Client: The target is a LysR family transcriptional regulator from Roseobacteraceae.

Target sequence: MDITLIKTFIEVANTGSFVAARDRLFVTQSAISLRIQRLEGSLGHQLFTRSKAGAVLTAEGQQFEPYALSLLKVWEEARQKIQFLMAMSVRLASAHNIRSGRVWGFAGSMPYRSRCRN

Starting binder: DIDEEDKRMGDEYNAELRAKIREFEAKHRAAAGEPPDPDAELIDPEELTPEEHAKLNAIFAEYDRRFDELGQ

Folding the sequences together gives this model.
């Protein structure tokens, strides 16, 4: 299961249009069509019906929609948390490196720290 | 009855689209020397050739015309 399939489902559901979803996701019409078919194949149920009005959720699609939103939400929260933890680790590593490894040695008189020159 | 014909045409589109995608998948598996696998995940859009994409787009466009005709 690729999160891209979930994003595509949500976009089609939100716009009610395969064409509008294509335009908002900046992909080809065939890519939208195939992504939806892949998701439907994974679930074993049709999620959309194409009609004069555009893309219409089936009963199964309506049942899936809140789960699709939850999946995307959890994915985005996990990504944000990982990014935060990585940024925190870099800052801690930088702080540790400054404390432990920066010996100004014999020349401690004039490092090019902006504060020291000034 | 337009609503029933609308739904029937939508089901027809979905069936035709699914059949075509399965056809491409079977060709790709055969070309790779792989046995048929009806439980395999459908082929990724990035694995389709430009010609295959054009065929899917043509199906979409044909049904655009057919749905427009229902609205007249």
């Amino acid at each position: 299961m690729d999160i891209t399939l979930i994003k595509t489902f949500i976009e089609v559901a939100n716009t009610g249009s395969f064409v509008a979803a294509r335009d908002r996701l900046f992909v080809t019409q065939s890519a939208i069509s195939l992504r939806i078919q892949r998701l439907e194949g994974s679930l074993g149920h049709q999620l959309f019906t194409r009609s004069k009005a555009g893309a219409v959720l089936t009963a199964e699609g309506q049942q899936f929609e809140p789960y699709a939103l939850s999946l995307l939400k959890v994915w985005e929260e996990a990504r944000q948390k990982i990014q935060f933890l990585m940024a925190m680790s870099v800052r801690l590593a930088s702080a540790h490196n400054i404390r432990s490894g920066r010996v100004w040695g014999f020349a401690g008189s004039m490092p090019y720290r902006s504060r020291c020159r000034n | 009855d337009i609503d029933e014909e609308d739904k029937r045409m939508g089901d027809e589109y979905n069936a035709e689209l699914r059949a075509k995608i399965r056809e491409f998948e079977a060709k790709h598996r055969a070309a790779a020397g792989e046995p048929p696998d009806p439980d395999a995940e459908l082929i990724d859009p990035e694995e389709l050739t430009p010609e295959e994409h054009a065929k899917l787009n043509a199906i979409f466009a044909e049904y655009d015309r057919r749905f427009d005709e229902l609205g007249q």

Consultant: All the structures and binding outcomes here are computed, and none has been measured.

Client: Characterise the predicted outcome of changing phenylalanine 67 to lysine. The ring, in the binder's second helix, rests against the target's Arg50, Ser51 and Lys52.

Consultant: Greatly impaired binding, with no reliable placement on the target. Lysine probably forfeits the ring's packing while bringing positive charge near two positive residues. The starting binder remains the template.

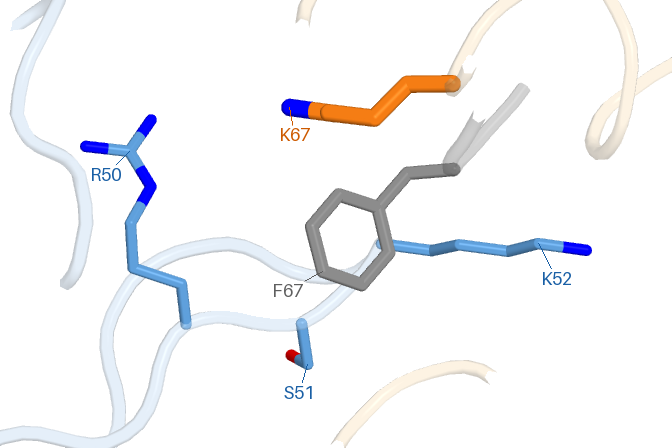
Phenylalanine 67 to lysine, with the old side chain gray, the new one orange, and target residues Arg50, Ser51 and Lys52 blue. Dashes in these pictures mark polar contacts in a single prediction; the description keeps to bonds found in a majority of the models.

Client: True or false: arginine 18 to histidine plus phenylalanine 60 to lysine weakens binding. Arg18, in the first helix, bonds to the target's Gln37 and Glu40. Phe60, in the second, contacts its Phe18, Val19, Gln29 and Arg50.

Consultant: True, predicted binding is far weaker, and the pose is uncertain. Histidine has less reach, and lysine puts charge against a partly hydrophobic patch. Either could be responsible.

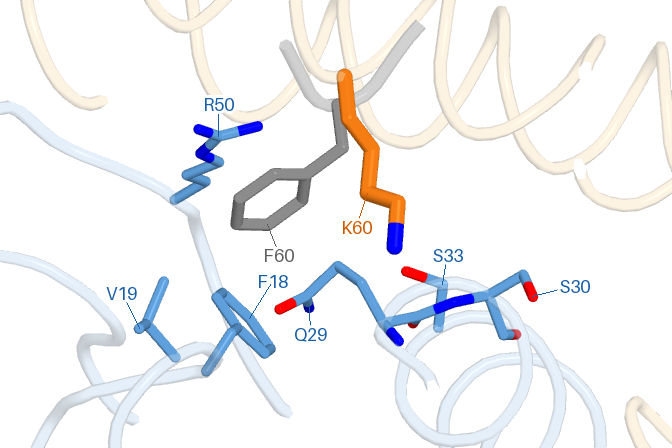
Phenylalanine 60 to lysine, overlaid on the template's pose near target Phe18, Val19, Gln29 and Arg50.

Client: State how tyrosine 13 to aspartate with glutamate 41 to glutamine alters the interaction. Tyr13, in the first helix, hydrogen-bonds to target Ser33 and touches Arg50. Glu41, in the loop, forms a salt bridge with target Arg38.

Consultant: The modelled interaction is sharply diminished, with no dependable pose. Aspartate may be too short to stand in for tyrosine, and neutral glutamine cannot form a salt bridge, but their effects cannot be separated.

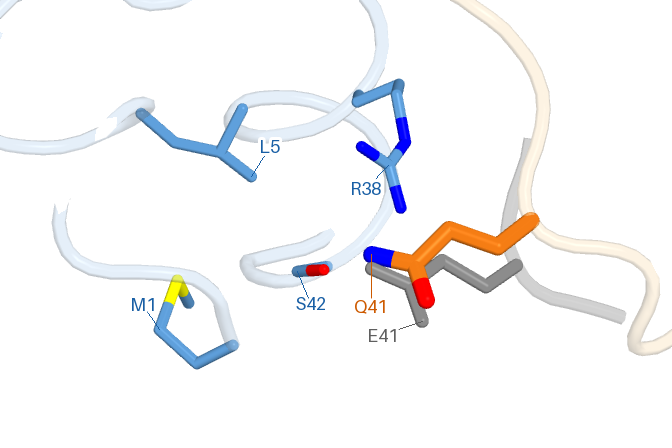
Glutamate 41 to glutamine, overlaid on the template's pose near target Arg38.

Client: Suppose we change isoleucine 21 to leucine and phenylalanine 67 to asparagine. Ile21, in the first helix, meets target Leu34 and Gln37, while Phe67 covers Arg50 through Lys52. What happens?

Consultant: Binding is expected to weaken greatly, and no convincing complex emerges. Losing the ring is a plausible cause, given the lysine result, though leucine may contribute.

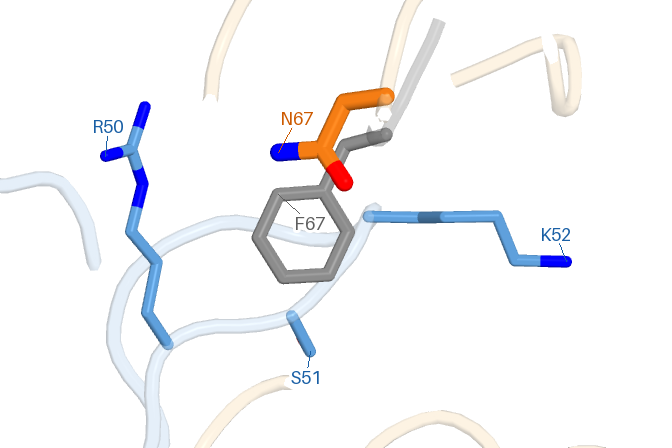
Phenylalanine 67 to asparagine, overlaid on the template's pose beside target Arg50, Ser51 and Lys52.

Client: Can you tell me how binding shifts, if at all, with proline 45 to aspartate? This loop residue lies against target Ala31 and Leu34.

Consultant: Predicted binding shifts strongly upward. Asp45 keeps both contacts and adds a salt bridge to target Arg35. The gain probably comes from pairing with a positive charge that proline could not use. This design becomes the template.

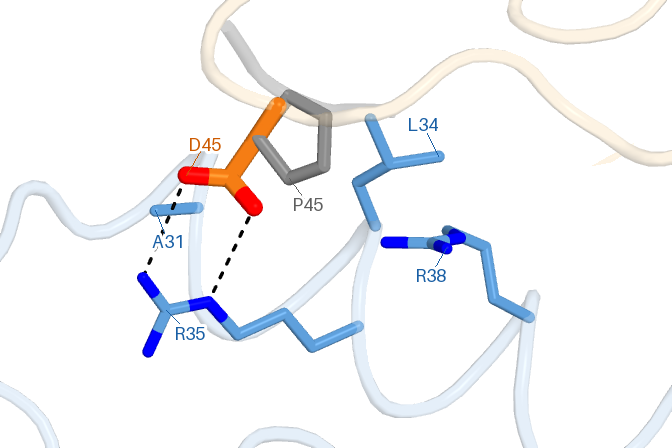
Proline 45 to aspartate, beside target Ala31, Leu34, Arg35 and Arg38.

Client: Should aspartate 6 to phenylalanine with phenylalanine 60 to tryptophan be considered a gain-of-binding design? Asp6, in the first helix, touches target Ser51 and bonds to the Lys52 backbone. Phe60 occupies the patch around target Phe18.

Consultant: No, the prediction is about neutral. Phe6 lies against Ser51 and Lys52 without the hydrogen bond, and Trp60 retains only Gln29. New contacts from binder Asp3 and Lys7 may offset the losses. The template stays.

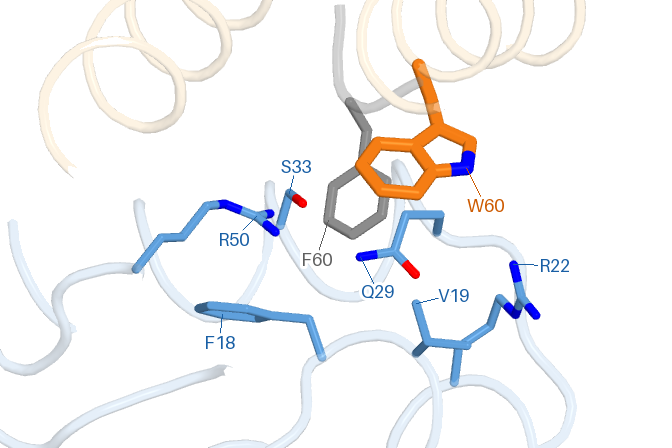
Phenylalanine 60 to tryptophan in the paired design, near target Phe18, Val19, Gln29 and Arg50.

Client: Characterise phenylalanine 60 to tryptophan alone, starting from the same contacts with target Phe18, Val19, Gln29 and Arg50.

Consultant: Essentially unchanged binding is predicted. Tryptophan keeps all those contacts, including the backbone hydrogen bond to Arg50. The site seems to accept either aromatic ring, and the template keeps phenylalanine.

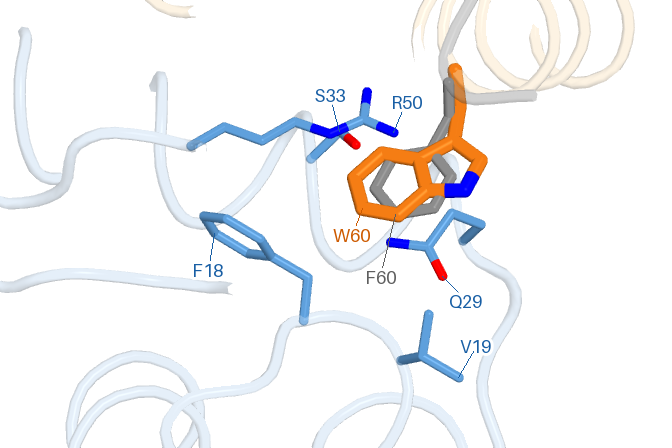
Phenylalanine 60 to tryptophan alone, among target Phe18, Val19, Gln29 and Arg50.

Client: True or false: glycine 10 to tryptophan plus phenylalanine 60 to tryptophan weakens binding. Gly10, in the first helix, only grazes target Arg50, which Phe60 also contacts.

Consultant: False, the model makes it a stronger binder. Trp10 settles against target Phe18, Thr49 and Arg50 and hydrogen-bonds to the Phe48 backbone. Trp60 still meets Phe18, Gln29 and Arg50. Since Trp60 alone is neutral, the gain likely comes from Trp10 filling space that glycine leaves empty. Both enter the template.

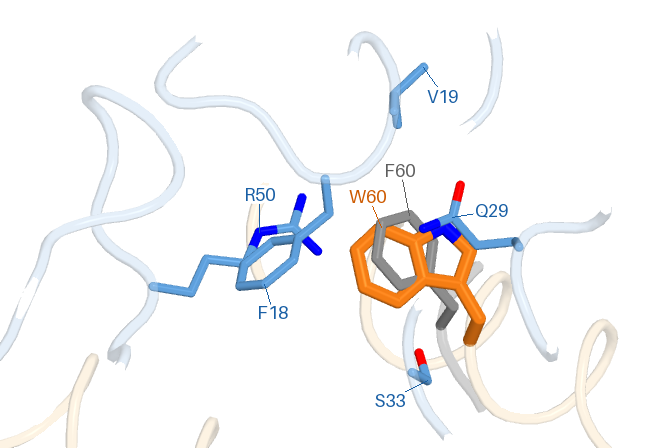
Phenylalanine 60 to tryptophan in the design carrying Trp10, near target Phe18, Gln29 and Arg50.

Client: State how tryptophan 60 to arginine alters the interaction. The ring currently touches target Phe18, Gln29 and Arg50.

Consultant: The computed interaction is greatly diminished. Arg60 keeps Gln29, loses Phe18 and sits close to the like charge of Arg50. Lost packing and repulsion probably combine, which also fits the earlier design containing Lys60.

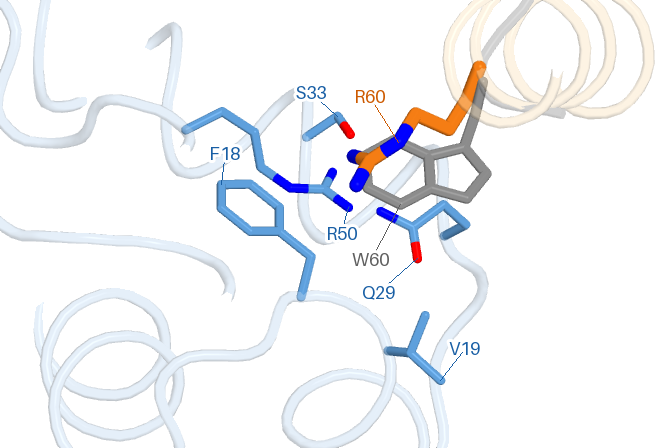
Tryptophan 60 to arginine, near target Phe18, Gln29 and Arg50.

Client: Suppose we introduce asparagine 14 to lysine and glutamate 46 to alanine. Asn14, in the first helix, hydrogen-bonds to target Gln37, while Glu46, in the loop, has no stable partner.

Consultant: Predicted binding falls steeply, leaving no trustworthy pose. Disrupting the bonds to Gln37 is the more obvious explanation, but removing a negative charge near a positive surface could also matter.

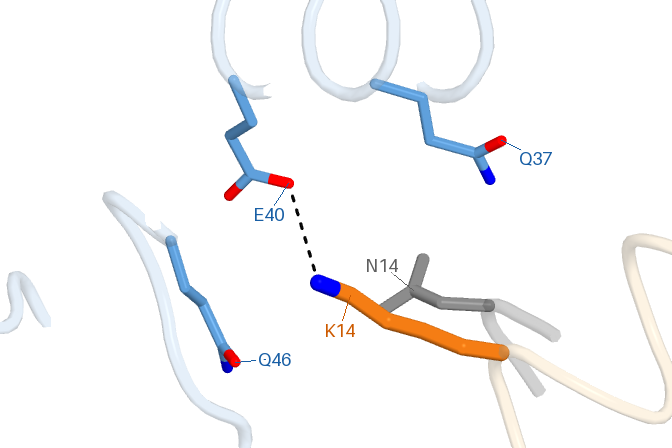
Asparagine 14 to lysine, with target Gln37, Glu40 and Gln46.

Client: How does binding shift, if at all, with aspartate 45 to glycine and phenylalanine 67 to methionine? Asp45 touches target Ala31 and Leu34 and pairs with Arg35. Phe67 leans on target Arg50.

Consultant: It shifts far downward in the prediction. Gly45 loses the salt bridge and merely brushes Leu34, while Met67 hardly reaches Arg50. Both losses probably count.

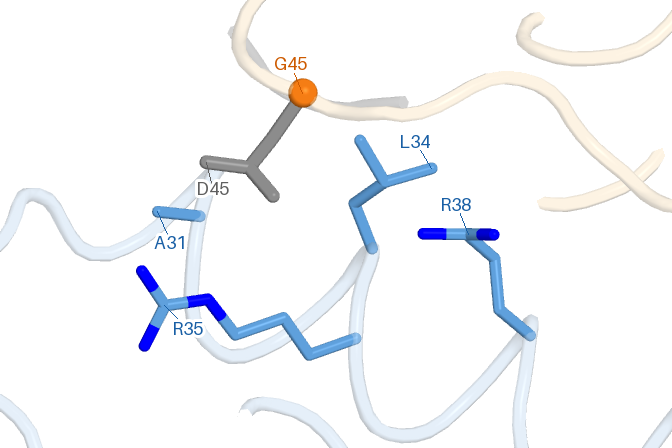
Aspartate 45 to glycine, beside target Ala31, Leu34 and Arg35.

Client: Should leucine 17 to tyrosine be considered a gain-of-binding replacement? Leu17, in the first helix, sits against target Ser33 and Gln37.

Consultant: No, modelled binding is about the same. Tyr17 adds contacts with target Ser30 and Leu34 and a hydrogen bond to the Ser30 backbone, but binder Asn14 loses its backbone bond to Gln37. The changes may cancel, and Leu17 stays.

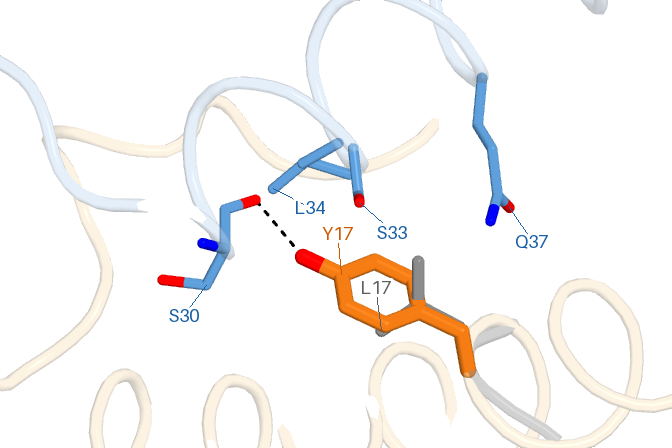
Leucine 17 to tyrosine, beside target Ser30, Ser33, Leu34 and Gln37.

Client: Characterise leucine 42 to tyrosine with aspartate 64 to tyrosine. Leu42, in the loop, nestles against target Leu34, Gln37 and Arg38. Asp64, in the second helix, forms a salt bridge with target Arg50.

Consultant: Severely impaired binding is predicted, with no clear docking position. Tyr42 may be too bulky, and Tyr64 gives up the charge pairing. Neither is tested alone.

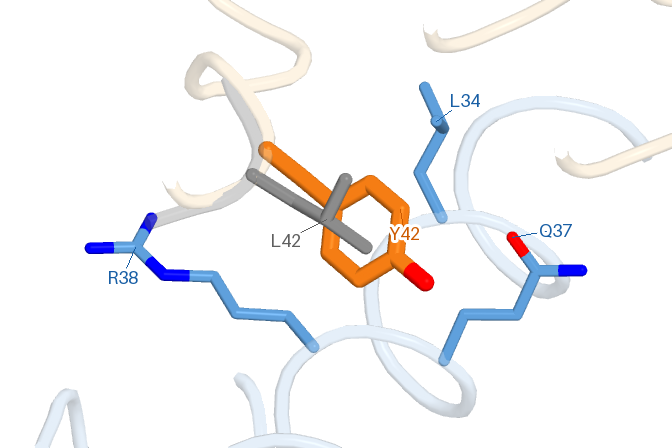
Leucine 42 to tyrosine, with target Leu34, Gln37 and Arg38.

Client: True or false: isoleucine 21 to valine plus asparagine 57 to aspartate weakens binding. Ile21 touches target Leu34, and Asn57, in the second helix, hydrogen-bonds to target Ser30 and its backbone.

Consultant: False, predicted binding is stronger. Both replacements keep those contacts, while binder Arg18 gains a hydrogen bond to target Gln37 and binder His53 one to Thr28. Aspartate may accept hydrogen bonds better, or valine may let the helix settle, but the contacts do not single out either. Both join the template.

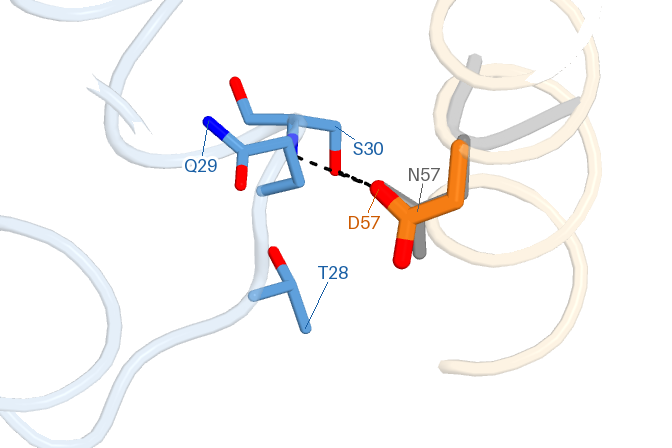
Asparagine 57 to aspartate, beside target Thr28, Gln29 and Ser30.

Client: State how isoleucine 2 to leucine with aspartate 11 to arginine alters the interaction. Ile2, ahead of the first helix, touches target Thr49 and Val56. Asp11, within that helix, hydrogen-bonds to target Gln46.

Consultant: The computed interaction is left much as it is. Leu2 makes the same contacts, and Arg11 finds no lasting partner, suggesting that the Gln46 bond is dispensable. Neither replacement is kept.

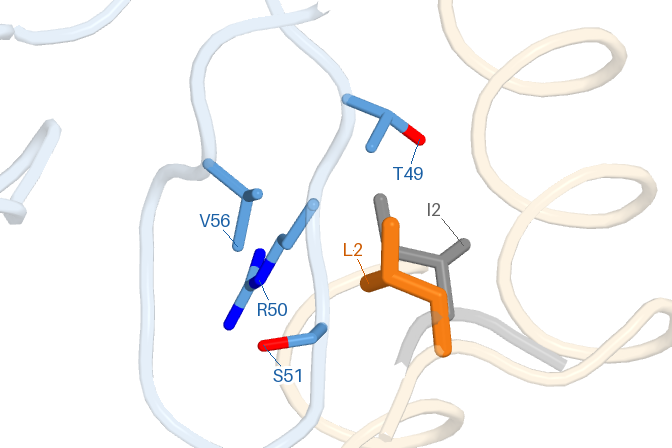
Isoleucine 2 to leucine, near target Thr49 and Val56.

Client: Suppose we make aspartate 57 to threonine and phenylalanine 67 to aspartate. Asp57 bonds to target Ser30, and Phe67 rests on target Arg50.

Consultant: Binding is expected to weaken greatly. Thr57 loses the hydrogen bonds to Ser30. Asp67 forms a salt bridge with Arg50, but binder Trp60 loses that arginine and Trp10 its bond to target Phe48. The new charge pair apparently cannot make up for these losses.

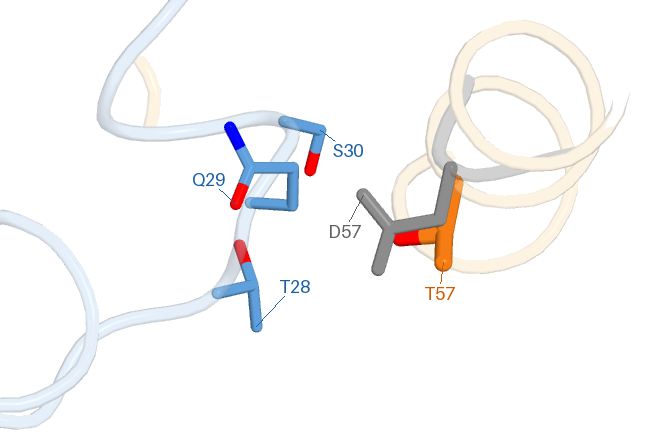
Aspartate 57 to threonine, beside target Thr28, Gln29 and Ser30.

Client: How does binding shift, if at all, with aspartate 6 to glutamine? Asp6 now only skims target Arg50, Ser51 and Lys52.

Consultant: Predicted binding hardly shifts. Gln6 just brushes Lys52, and nearby contacts rearrange. As the Phe6 design also suggests, this position seems tolerant. The template stays.

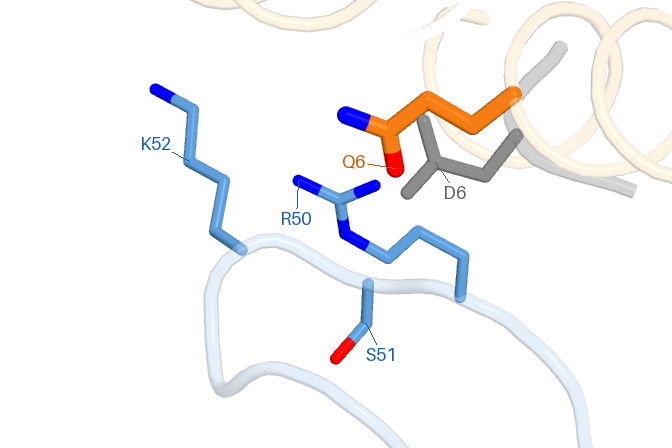
Aspartate 6 to glutamine, near target Arg50, Ser51 and Lys52.

Client: Which design comes out best overall?

Consultant: The one carrying Trp10, Val21, Asp45, Asp57 and Trp60. It has a confidently modelled interface and is predicted to bind far better than the starting binder.

Final sequence: DIDEEDKRMWDEYNAELRAKVREFEAKHRAAAGEPPDPDAELIDDEELTPEEHAKLDAIWAEYDRRFDELGQ

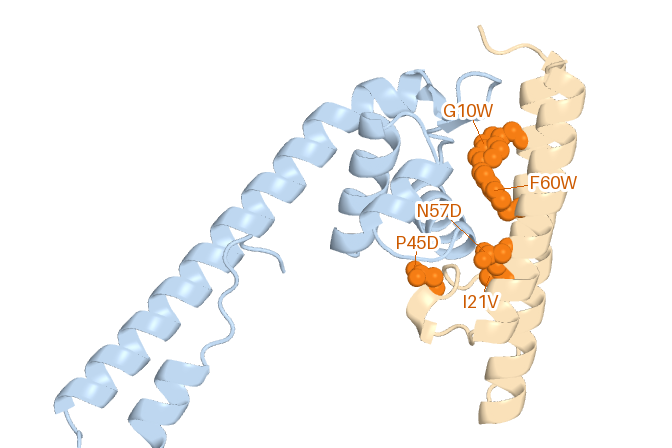
The final complex, with the target pale blue, the binder pale orange and side chains that differ from the start as orange spheres.

Client: What does this target want from a binder?

Consultant: The predictions favor aromatic rings around the target's Phe18 and Arg50: tryptophan at binder position 10, phenylalanine or tryptophan at 60, and phenylalanine at 67. They also favor negative charge facing its arginines, most clearly Asp45 against Arg35, with Asp44 at Arg38 and Asp64 at Arg50 also present.

Along the target's helix, the favored design uses aspartate at 57 to bond to Ser30, Tyr13 to Ser33, and Asn14 and Arg18 to Gln37, while Val21 and Leu42 cover Leu34. Support for these is less direct, because they change only in pairs. Binder positions 2, 6, 11 and 17 tolerate the replacements tried.

The predictions argue against positive side chains at 60 or 67, beside target Arg50, and against giving up ring packing or established polar bonds, even in exchange for a new salt bridge.